# Substitutions in a nanobody modelled against a Loigolactobacillus NUDIX hydrolase

Target, a NUDIX hydrolase from Loigolactobacillus: MTYKYTLAIVHAQEQILVINRLKKPYPGQWNGVGGKVEPHETADVAMQREIQEETQFRPNDYQLTLAGILDWHIDGRYIDSIYVYVAALTKAAPQKYPQMTREGILNFFSLDWLTQSANLGVVADFQQILRPALSGKKQRYNTNFIDERLVDFKVTPLIM

Starting nanobody, numbered sequentially along the chain: EVQLVESGGGLVQPGGSLRLSCAASGVDFDFAIYGWFRQAPGKGREFVATHISVGDDGRTNYADSVKGRFTISRDNAGNSVYLQMNSLRAEDTAVYYCLFEQLFPPGSGGAYKYWGQGTQVTVSS

Structure prediction before any mutation:
């Protein structure tokens, strides 16, 4: 049983690396790094590939930890689940930010700035998972969207 | 740009069959929810059938009133969605709408919904 999507919170201490992608959905908003799990990839391999493609950080530049599983719903209907990772950078970033890349614009923002409820520049479910995912506990996250609006968010213990 | 065009509606006797088609352009079927809704005169829009396509897995749901009689399918080579309607009844009379919900990567929000213009199905003696 393999979920089709990955999402990473890439961080150096309380500075979070986020991407403003050129393509839909939500061009102009800040989100975590991630993408699809390709056929025959494990989730860890897919996550490392997406981090390298989007940020140029290689697996040796960070410590990767699975933070949990996000269950994604539209109109109350389960769509798929997302592997949620934390990638803790082990070295100072050598690149200057903001950085234009093929995928979009990369920048660091503080956790406090990203999680302000009035900050509509951050993708809604990513904003909600930031603090729980960085808690160090493996958790299950639940989101429900109606007409592109996040209408429900819930965190429960992840039972293996 | 996404365009959905329904066809295949018409007049049919009770117990008869029809096959509705929805030609979809500008869409990605690999990550989508697609299906059919219908609206009878003076009533709200009613769910008929949907298929959730995410990667290689798929899930199909039918309204209780049509289970065993209607089948949703897709042309593997083309960009068309079908609704095979068998054993038609008078209460199946409605305008039938194609629905396409284009999914985007998770963590970015829901889906864009697109509707077709509708095709009339009339079940009458």

All structures and changes in binding described here were computed, and none was measured.

## 1. Ser108Arg

With Ser108Arg, the nanobody likely ranked above the starting design as a binder. The starting design had no reliable docking mode, whereas the new CDR3 arginine grazed target Leu7, Pro25, Tyr26, Asn31, Val123 and Asp125. Such light contacts did not readily explain the gain. This mutant became the incumbent.

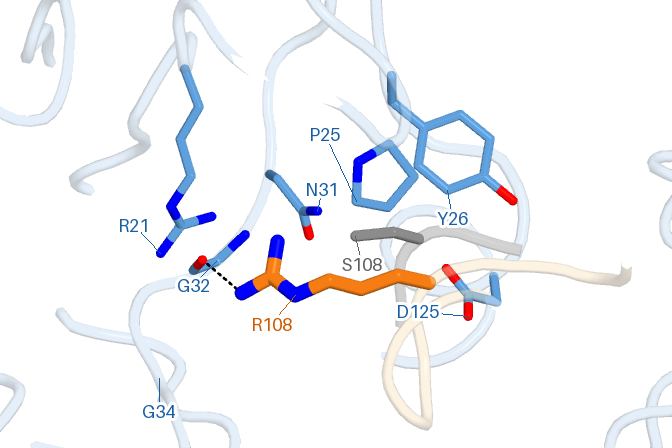
Ser108Arg near target Tyr26, Asn31 and Asp125, with the old side chain gray, the new one orange and target residues blue. Dashes in these pictures mark polar contacts in a single prediction; the description keeps to bonds found in a majority of the models.

## 2. Phe31Glu + Leu103Gly + Phe104Met

Introducing Phe31Glu + Leu103Gly + Phe104Met brought a steep decline in predicted binding. In the incumbent, CDR1 Phe31 rested on target Tyr5, while CDR3 Leu103 and Phe104 met target Trp72 and Pro25, respectively. The mutant could not be placed reliably, perhaps through lost hydrophobic packing, though no substitution could be singled out.

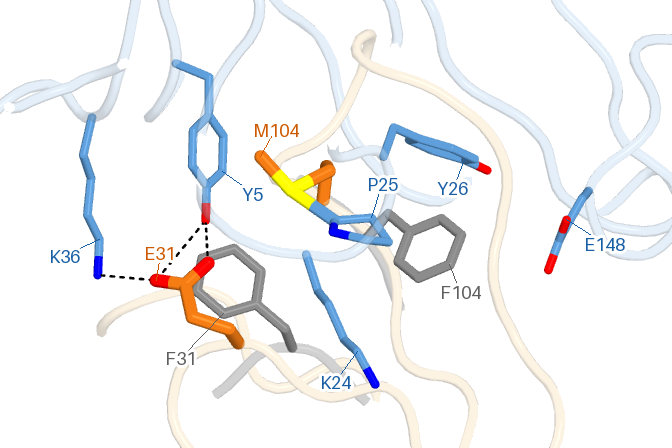
Phe104Met and Phe31Glu, with target Tyr5, Lys24, Pro25 and Tyr26.

## 3. Arg108Ile

Carrying Arg108Ile, the modelled complex appeared about as stable as the incumbent. Isoleucine exchanged the arginine's scattered, light contacts for packing against target Tyr26, suggesting that positive charge was dispensable here. Arg108 was retained.

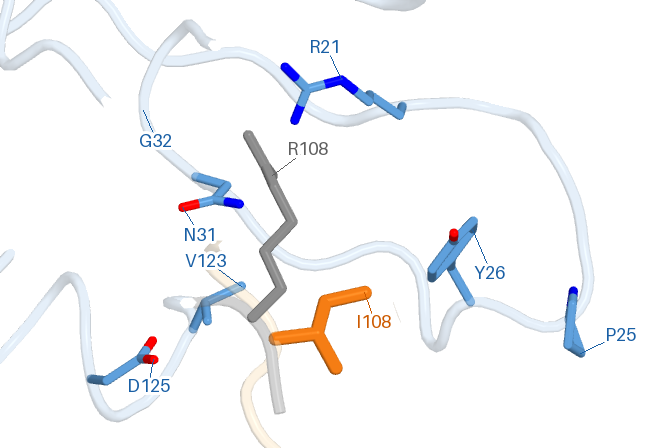
Arg108Ile, with target Pro25, Tyr26, Asn31 and Asp125.

## 4. Glu101Leu

For Glu101Leu, predicted affinity was far lower than the incumbent's. CDR3 Glu101 had formed a salt bridge with target Arg77, despite lying near the similarly charged target Asp75. Leucine could pair with neither and may have suited these charged surroundings poorly; the mutant had no dependable pose.

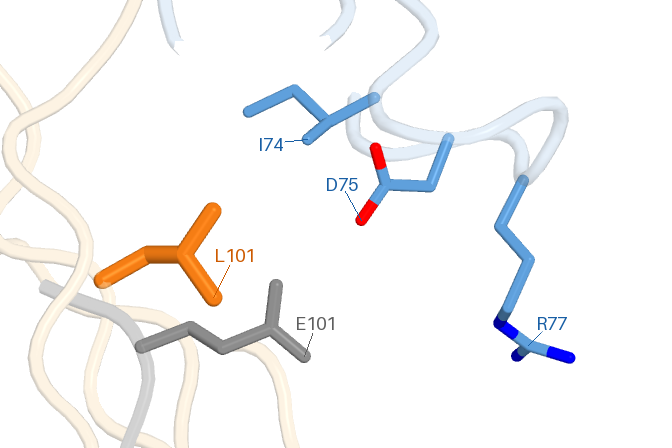
Glu101Leu, with target Ile74, Asp75 and Arg77.

## 5. Arg108Leu

When Arg108Leu was modelled, the stability of the complex was essentially unaffected. Leucine brushed target Tyr26, Asn31 and Asp125, much as arginine had, again suggesting that an aliphatic side chain could serve. The incumbent was kept.

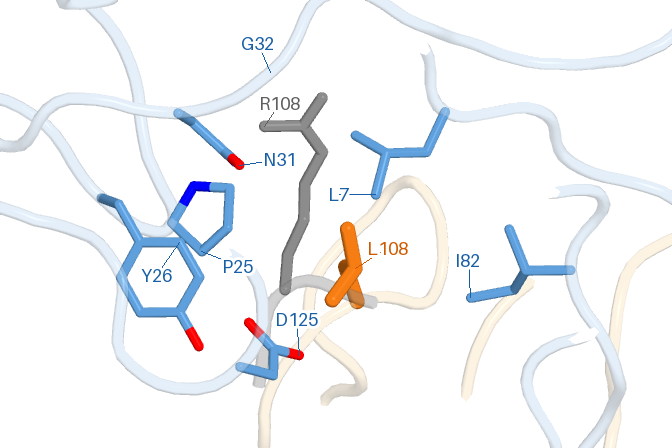
Arg108Leu, with target Leu7, Tyr26, Asn31 and Asp125.

## 6. Gly110Glu

Relative to the incumbent, Gly110Glu made the predicted interaction much weaker. CDR3 Gly110 had lightly touched target Tyr26, Trp72, Ile74, Phe145, Asp147 and Glu148. Glutamate plausibly added both bulk and repulsion beside the acidic residues, although the mutant's position was too uncertain to confirm this.

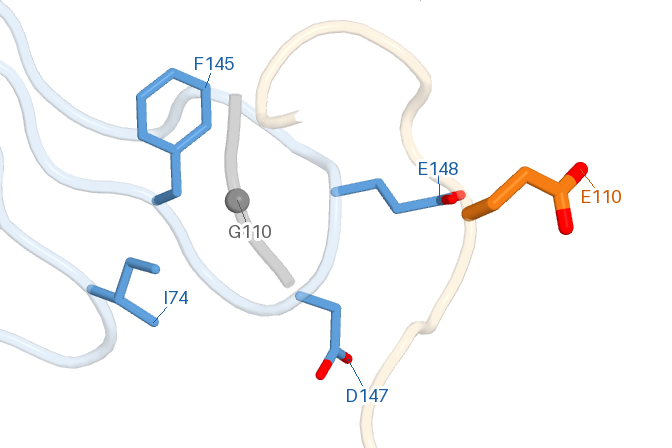
Gly110Glu laid onto the earlier design's pose, with target Ile74, Phe145, Asp147 and Glu148.

## 7. Gly109Asn

With Gly109Asn, the nanobody likely ranked far below the incumbent as a binder. The backbone of CDR3 Gly109 had hydrogen-bonded to target Trp72, and the mutant found no convincing placement. That bond may have depended on the close approach or backbone angles that glycine allows.

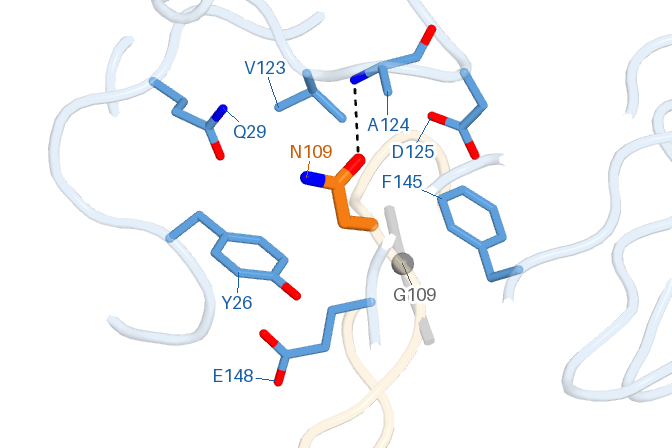
Gly109Asn, with target Tyr26, Val123, Asp125 and Phe145.

## 8. Leu103Met + Pro106Thr + Arg108Val

Introducing Leu103Met + Pro106Thr + Arg108Val produced a decline in predicted binding. Leu103 had lain against target Trp72, Pro106 had skimmed target Tyr5 and Ile82, and Arg108 had made only light contacts. No reliable pose remained. Losing proline may have loosened CDR3, but the individual effects were inseparable.

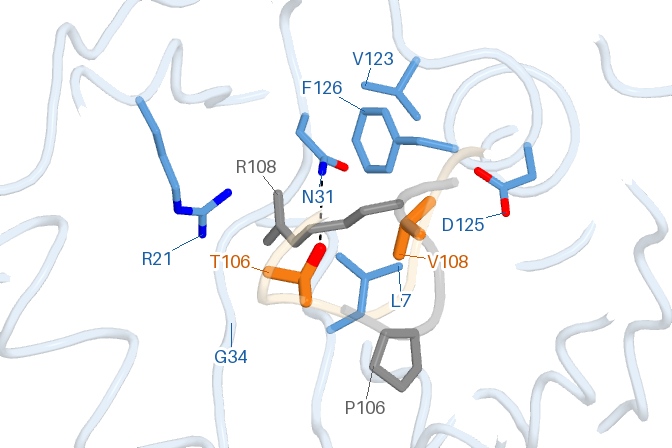
Arg108Val and Pro106Thr, with target Leu7, Asn31, Gly34 and Asp125.

## 9. Ile52Thr

Carrying Ile52Thr, the modelled complex appeared less stable than the incumbent. CDR2 Ile52 had packed against target Ile79. Threonine is also branched, but smaller and polar, so it probably covered this hydrocarbon surface less well. The mutant's binding mode was unresolved.

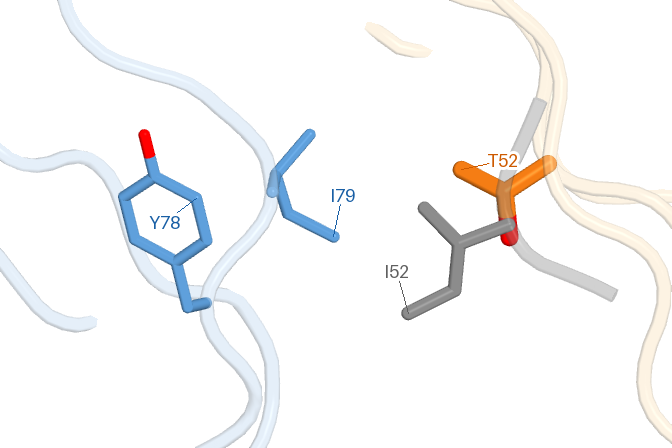
Ile52Thr, with target Tyr78 and Ile79.

## 10. Phe31Val + Ile33Tyr + Phe104Glu

For Phe31Val + Ile33Tyr + Phe104Glu, computed affinity fell far below the incumbent's. The original residues had rested on target Tyr5, Ile79 and Pro25, respectively, and the mutant could not be docked with confidence. A smaller side chain, a bulkier ring or a new charge could each have disturbed this packing.

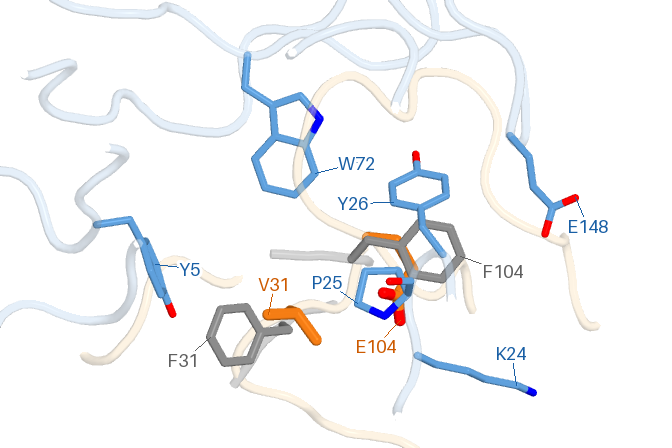
Phe104Glu and Phe31Val laid onto the earlier design's pose, with target Tyr5, Pro25 and Tyr26.

## 11. Arg108Pro

When Arg108Pro was modelled, the complex was destabilized. The arginine's light contacts, including those with target Tyr26 and Asp125, gave way to an uncertain pose. Since isoleucine and leucine had been tolerated, proline's backbone constraint within this version of CDR3 seemed a likelier cause than lost charge.

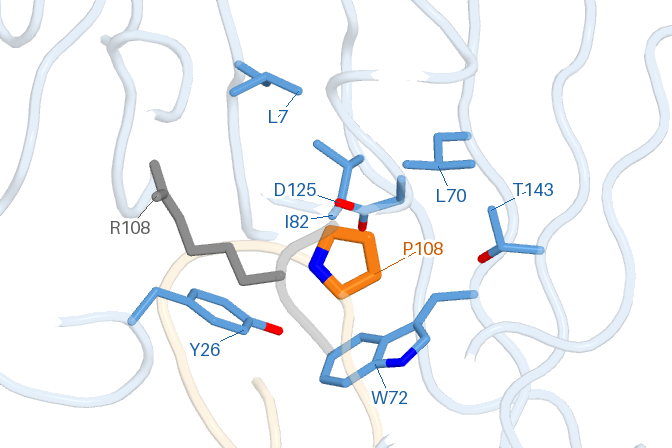
Arg108Pro, with target Tyr26, Leu70, Trp72 and Asp125.

## 12. Phe31Asn + Val54Ile + Gly107Ile

Relative to the incumbent, Phe31Asn + Val54Ile + Gly107Ile made the predicted interaction stronger. Asn31 in the binder gave up the packing on target Tyr5 and held no persistent contact. CDR2 Ile54 preserved the valine's contacts with target Ile79 and Asp80 and added a backbone hydrogen bond to target Lys4. CDR3 Ile107 lay against target Tyr26, whereas glycine had only grazed target Ile82, and Arg108 now reached target Trp72.

Added hydrophobic contact may have helped, although no substitution could be credited alone. All three were carried forward in the new incumbent.

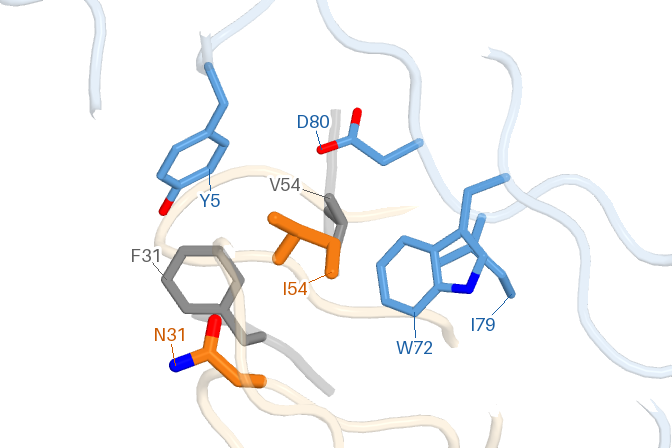
Val54Ile and Phe31Asn, with target Tyr5, Trp72, Ile79 and Asp80.

## 13. Pro105Ser

With Pro105Ser, the nanobody likely ranked below the incumbent as a binder. CDR3 Pro105 had sat against target Tyr5, but serine met target Pro25 instead. Ile107 gained contact with target Tyr5, and Arg108 hydrogen-bonded to target Asn31. However, Ile33 and Ile54 both left target Ile79, and Ile54 lost its bond to target Lys4. The proline therefore seemed to support a loop shape that kept CDR1 and CDR2 seated.

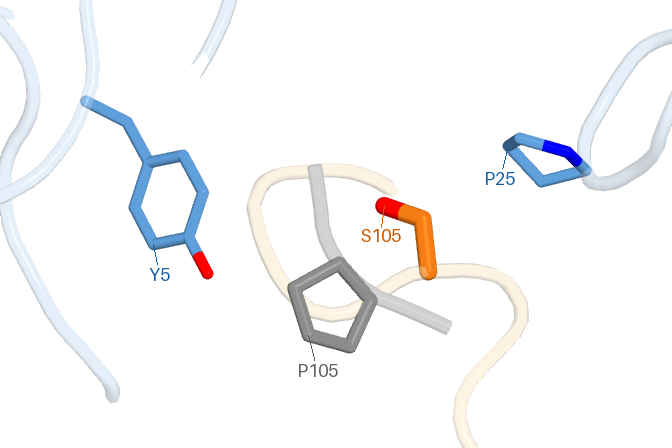
Pro105Ser, with target Tyr5 and Pro25.

## 14. Arg108Pro in the updated incumbent

Introducing Arg108Pro into this background gave no appreciable shift in predicted binding. Arg108 now lay against target Leu70, Trp72, Ile82 and Asp125, forming a salt bridge with the last. Proline kept the packing without the bridge. Phe104 and Pro106 gained contact with target Lys24 and Gly35, respectively, while the Ile54 bond to target Lys4 and the Glu101 bridge to target Arg77 disappeared.

The contrast with mutant 11 suggested that tolerance of proline depended on the surrounding sequence. Arginine was retained.

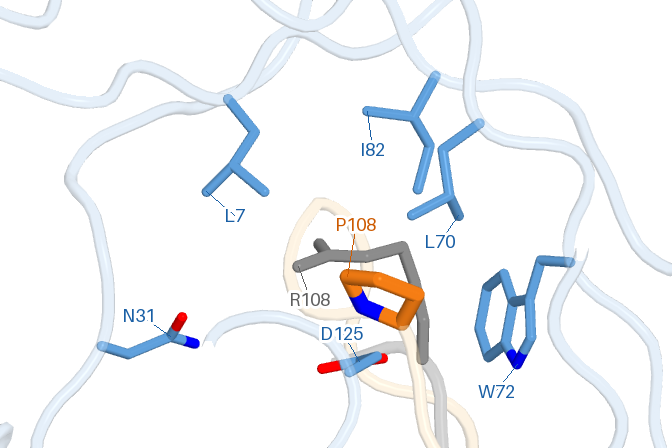
Arg108Pro, with target Leu70, Trp72, Ile82 and Asp125.

## 15. Arg108Ser

Carrying Arg108Ser, the modelled complex appeared about as stable as the incumbent. Serine replaced the salt bridge to target Asp125 with a hydrogen bond, and met target Trp72 through packing and a backbone hydrogen bond. Pro106 gained contact with target Gly35, while Ile54 lost its bond to target Lys4. Arginine's early advantage over serine had apparently faded in this background, but the incumbent stood.

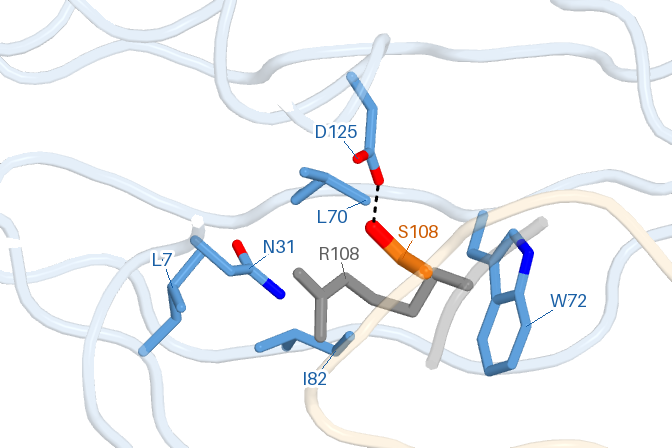
Arg108Ser, with target Asn31, Trp72, Ile82 and Asp125.

## 16. Tyr112Lys

For Tyr112Lys, predicted affinity was higher than the incumbent's. CDR3 Tyr112 had only brushed target Glu148, whereas lysine packed against it. A positive charge plausibly suited this acidic loop, although no salt bridge was seen at this position. The mutant became the incumbent despite losing the Ile54 backbone bond to target Lys4.

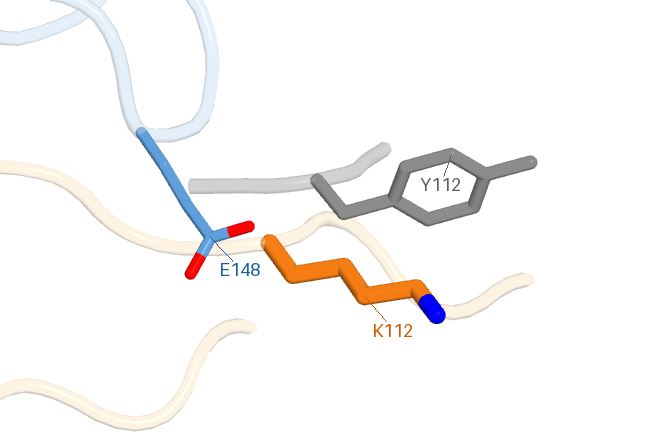
Tyr112Lys, with target Glu148.

## 17. Lys113Arg

When Lys113Arg was modelled, the complex was strongly destabilized. CDR3 Lys113 had formed salt bridges with target Asp75 and Asp147. Arginine kept only the former and approached the positively charged target Arg77, while Ile54 lost contact with target Ile79. The longer, broader side chain apparently fitted poorly despite its conserved charge.

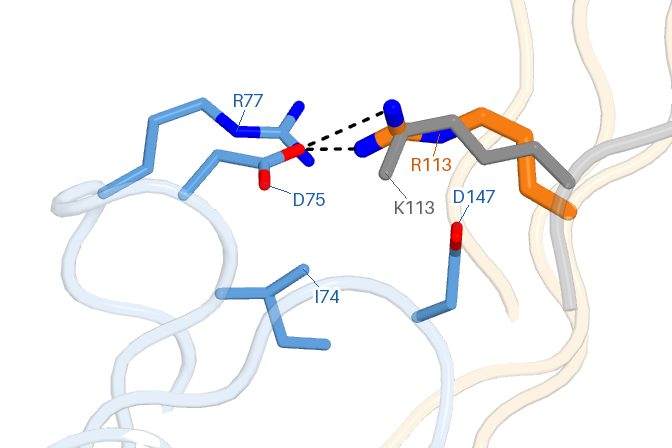
Lys113Arg, with target Asp75, Arg77 and Asp147.

## The final design and the target's preferences

The best design was mutant 16, carrying Phe31Asn + Val54Ile + Gly107Ile + Ser108Arg + Tyr112Lys. It had a confidently modelled interface and was predicted to bind far better than the starting nanobody.

Final sequence: EVQLVESGGGLVQPGGSLRLSCAASGVDFDNAIYGWFRQAPGKGREFVATHISIGDDGRTNYADSVKGRFTISRDNAGNSVYLQMNSLRAEDTAVYYCLFEQLFPPIRGGAKKYWGQGTQVTVSS

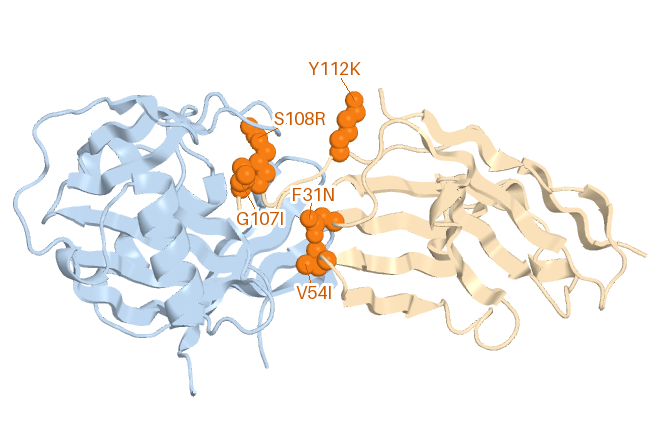
The whole final complex, with the target pale blue, the binder pale orange and side chains differing from the start as orange spheres.

The predictions favored aliphatic side chains at binder positions 33, 52 and 54, covering target Ile79. In CDR3, they favored hydrophobic packing by Leu103 on target Trp72, Phe104 on target Pro25, and Pro105 and Pro106 on target Tyr5. Among these positions, only 52 and 105 were tested alone, and both fared worse with a small polar residue. In the final model, binder Ile107 also met target Arg21, and binder Asn31 hydrogen-bonded to target Tyr5.

Around this core, the models favored complementary charges: Lys113 between target Asp75 and Asp147, Lys112 beside target Glu148, and the untested Asp56 and Asp57 paired with target Lys4. Position 108 accepted varied side chains, depending on background.

The predictions argued against the larger side chains tried at Gly109 and Gly110, against arginine at 113, and against leucine in place of Glu101, even though that glutamate's salt bridge was absent from the final model.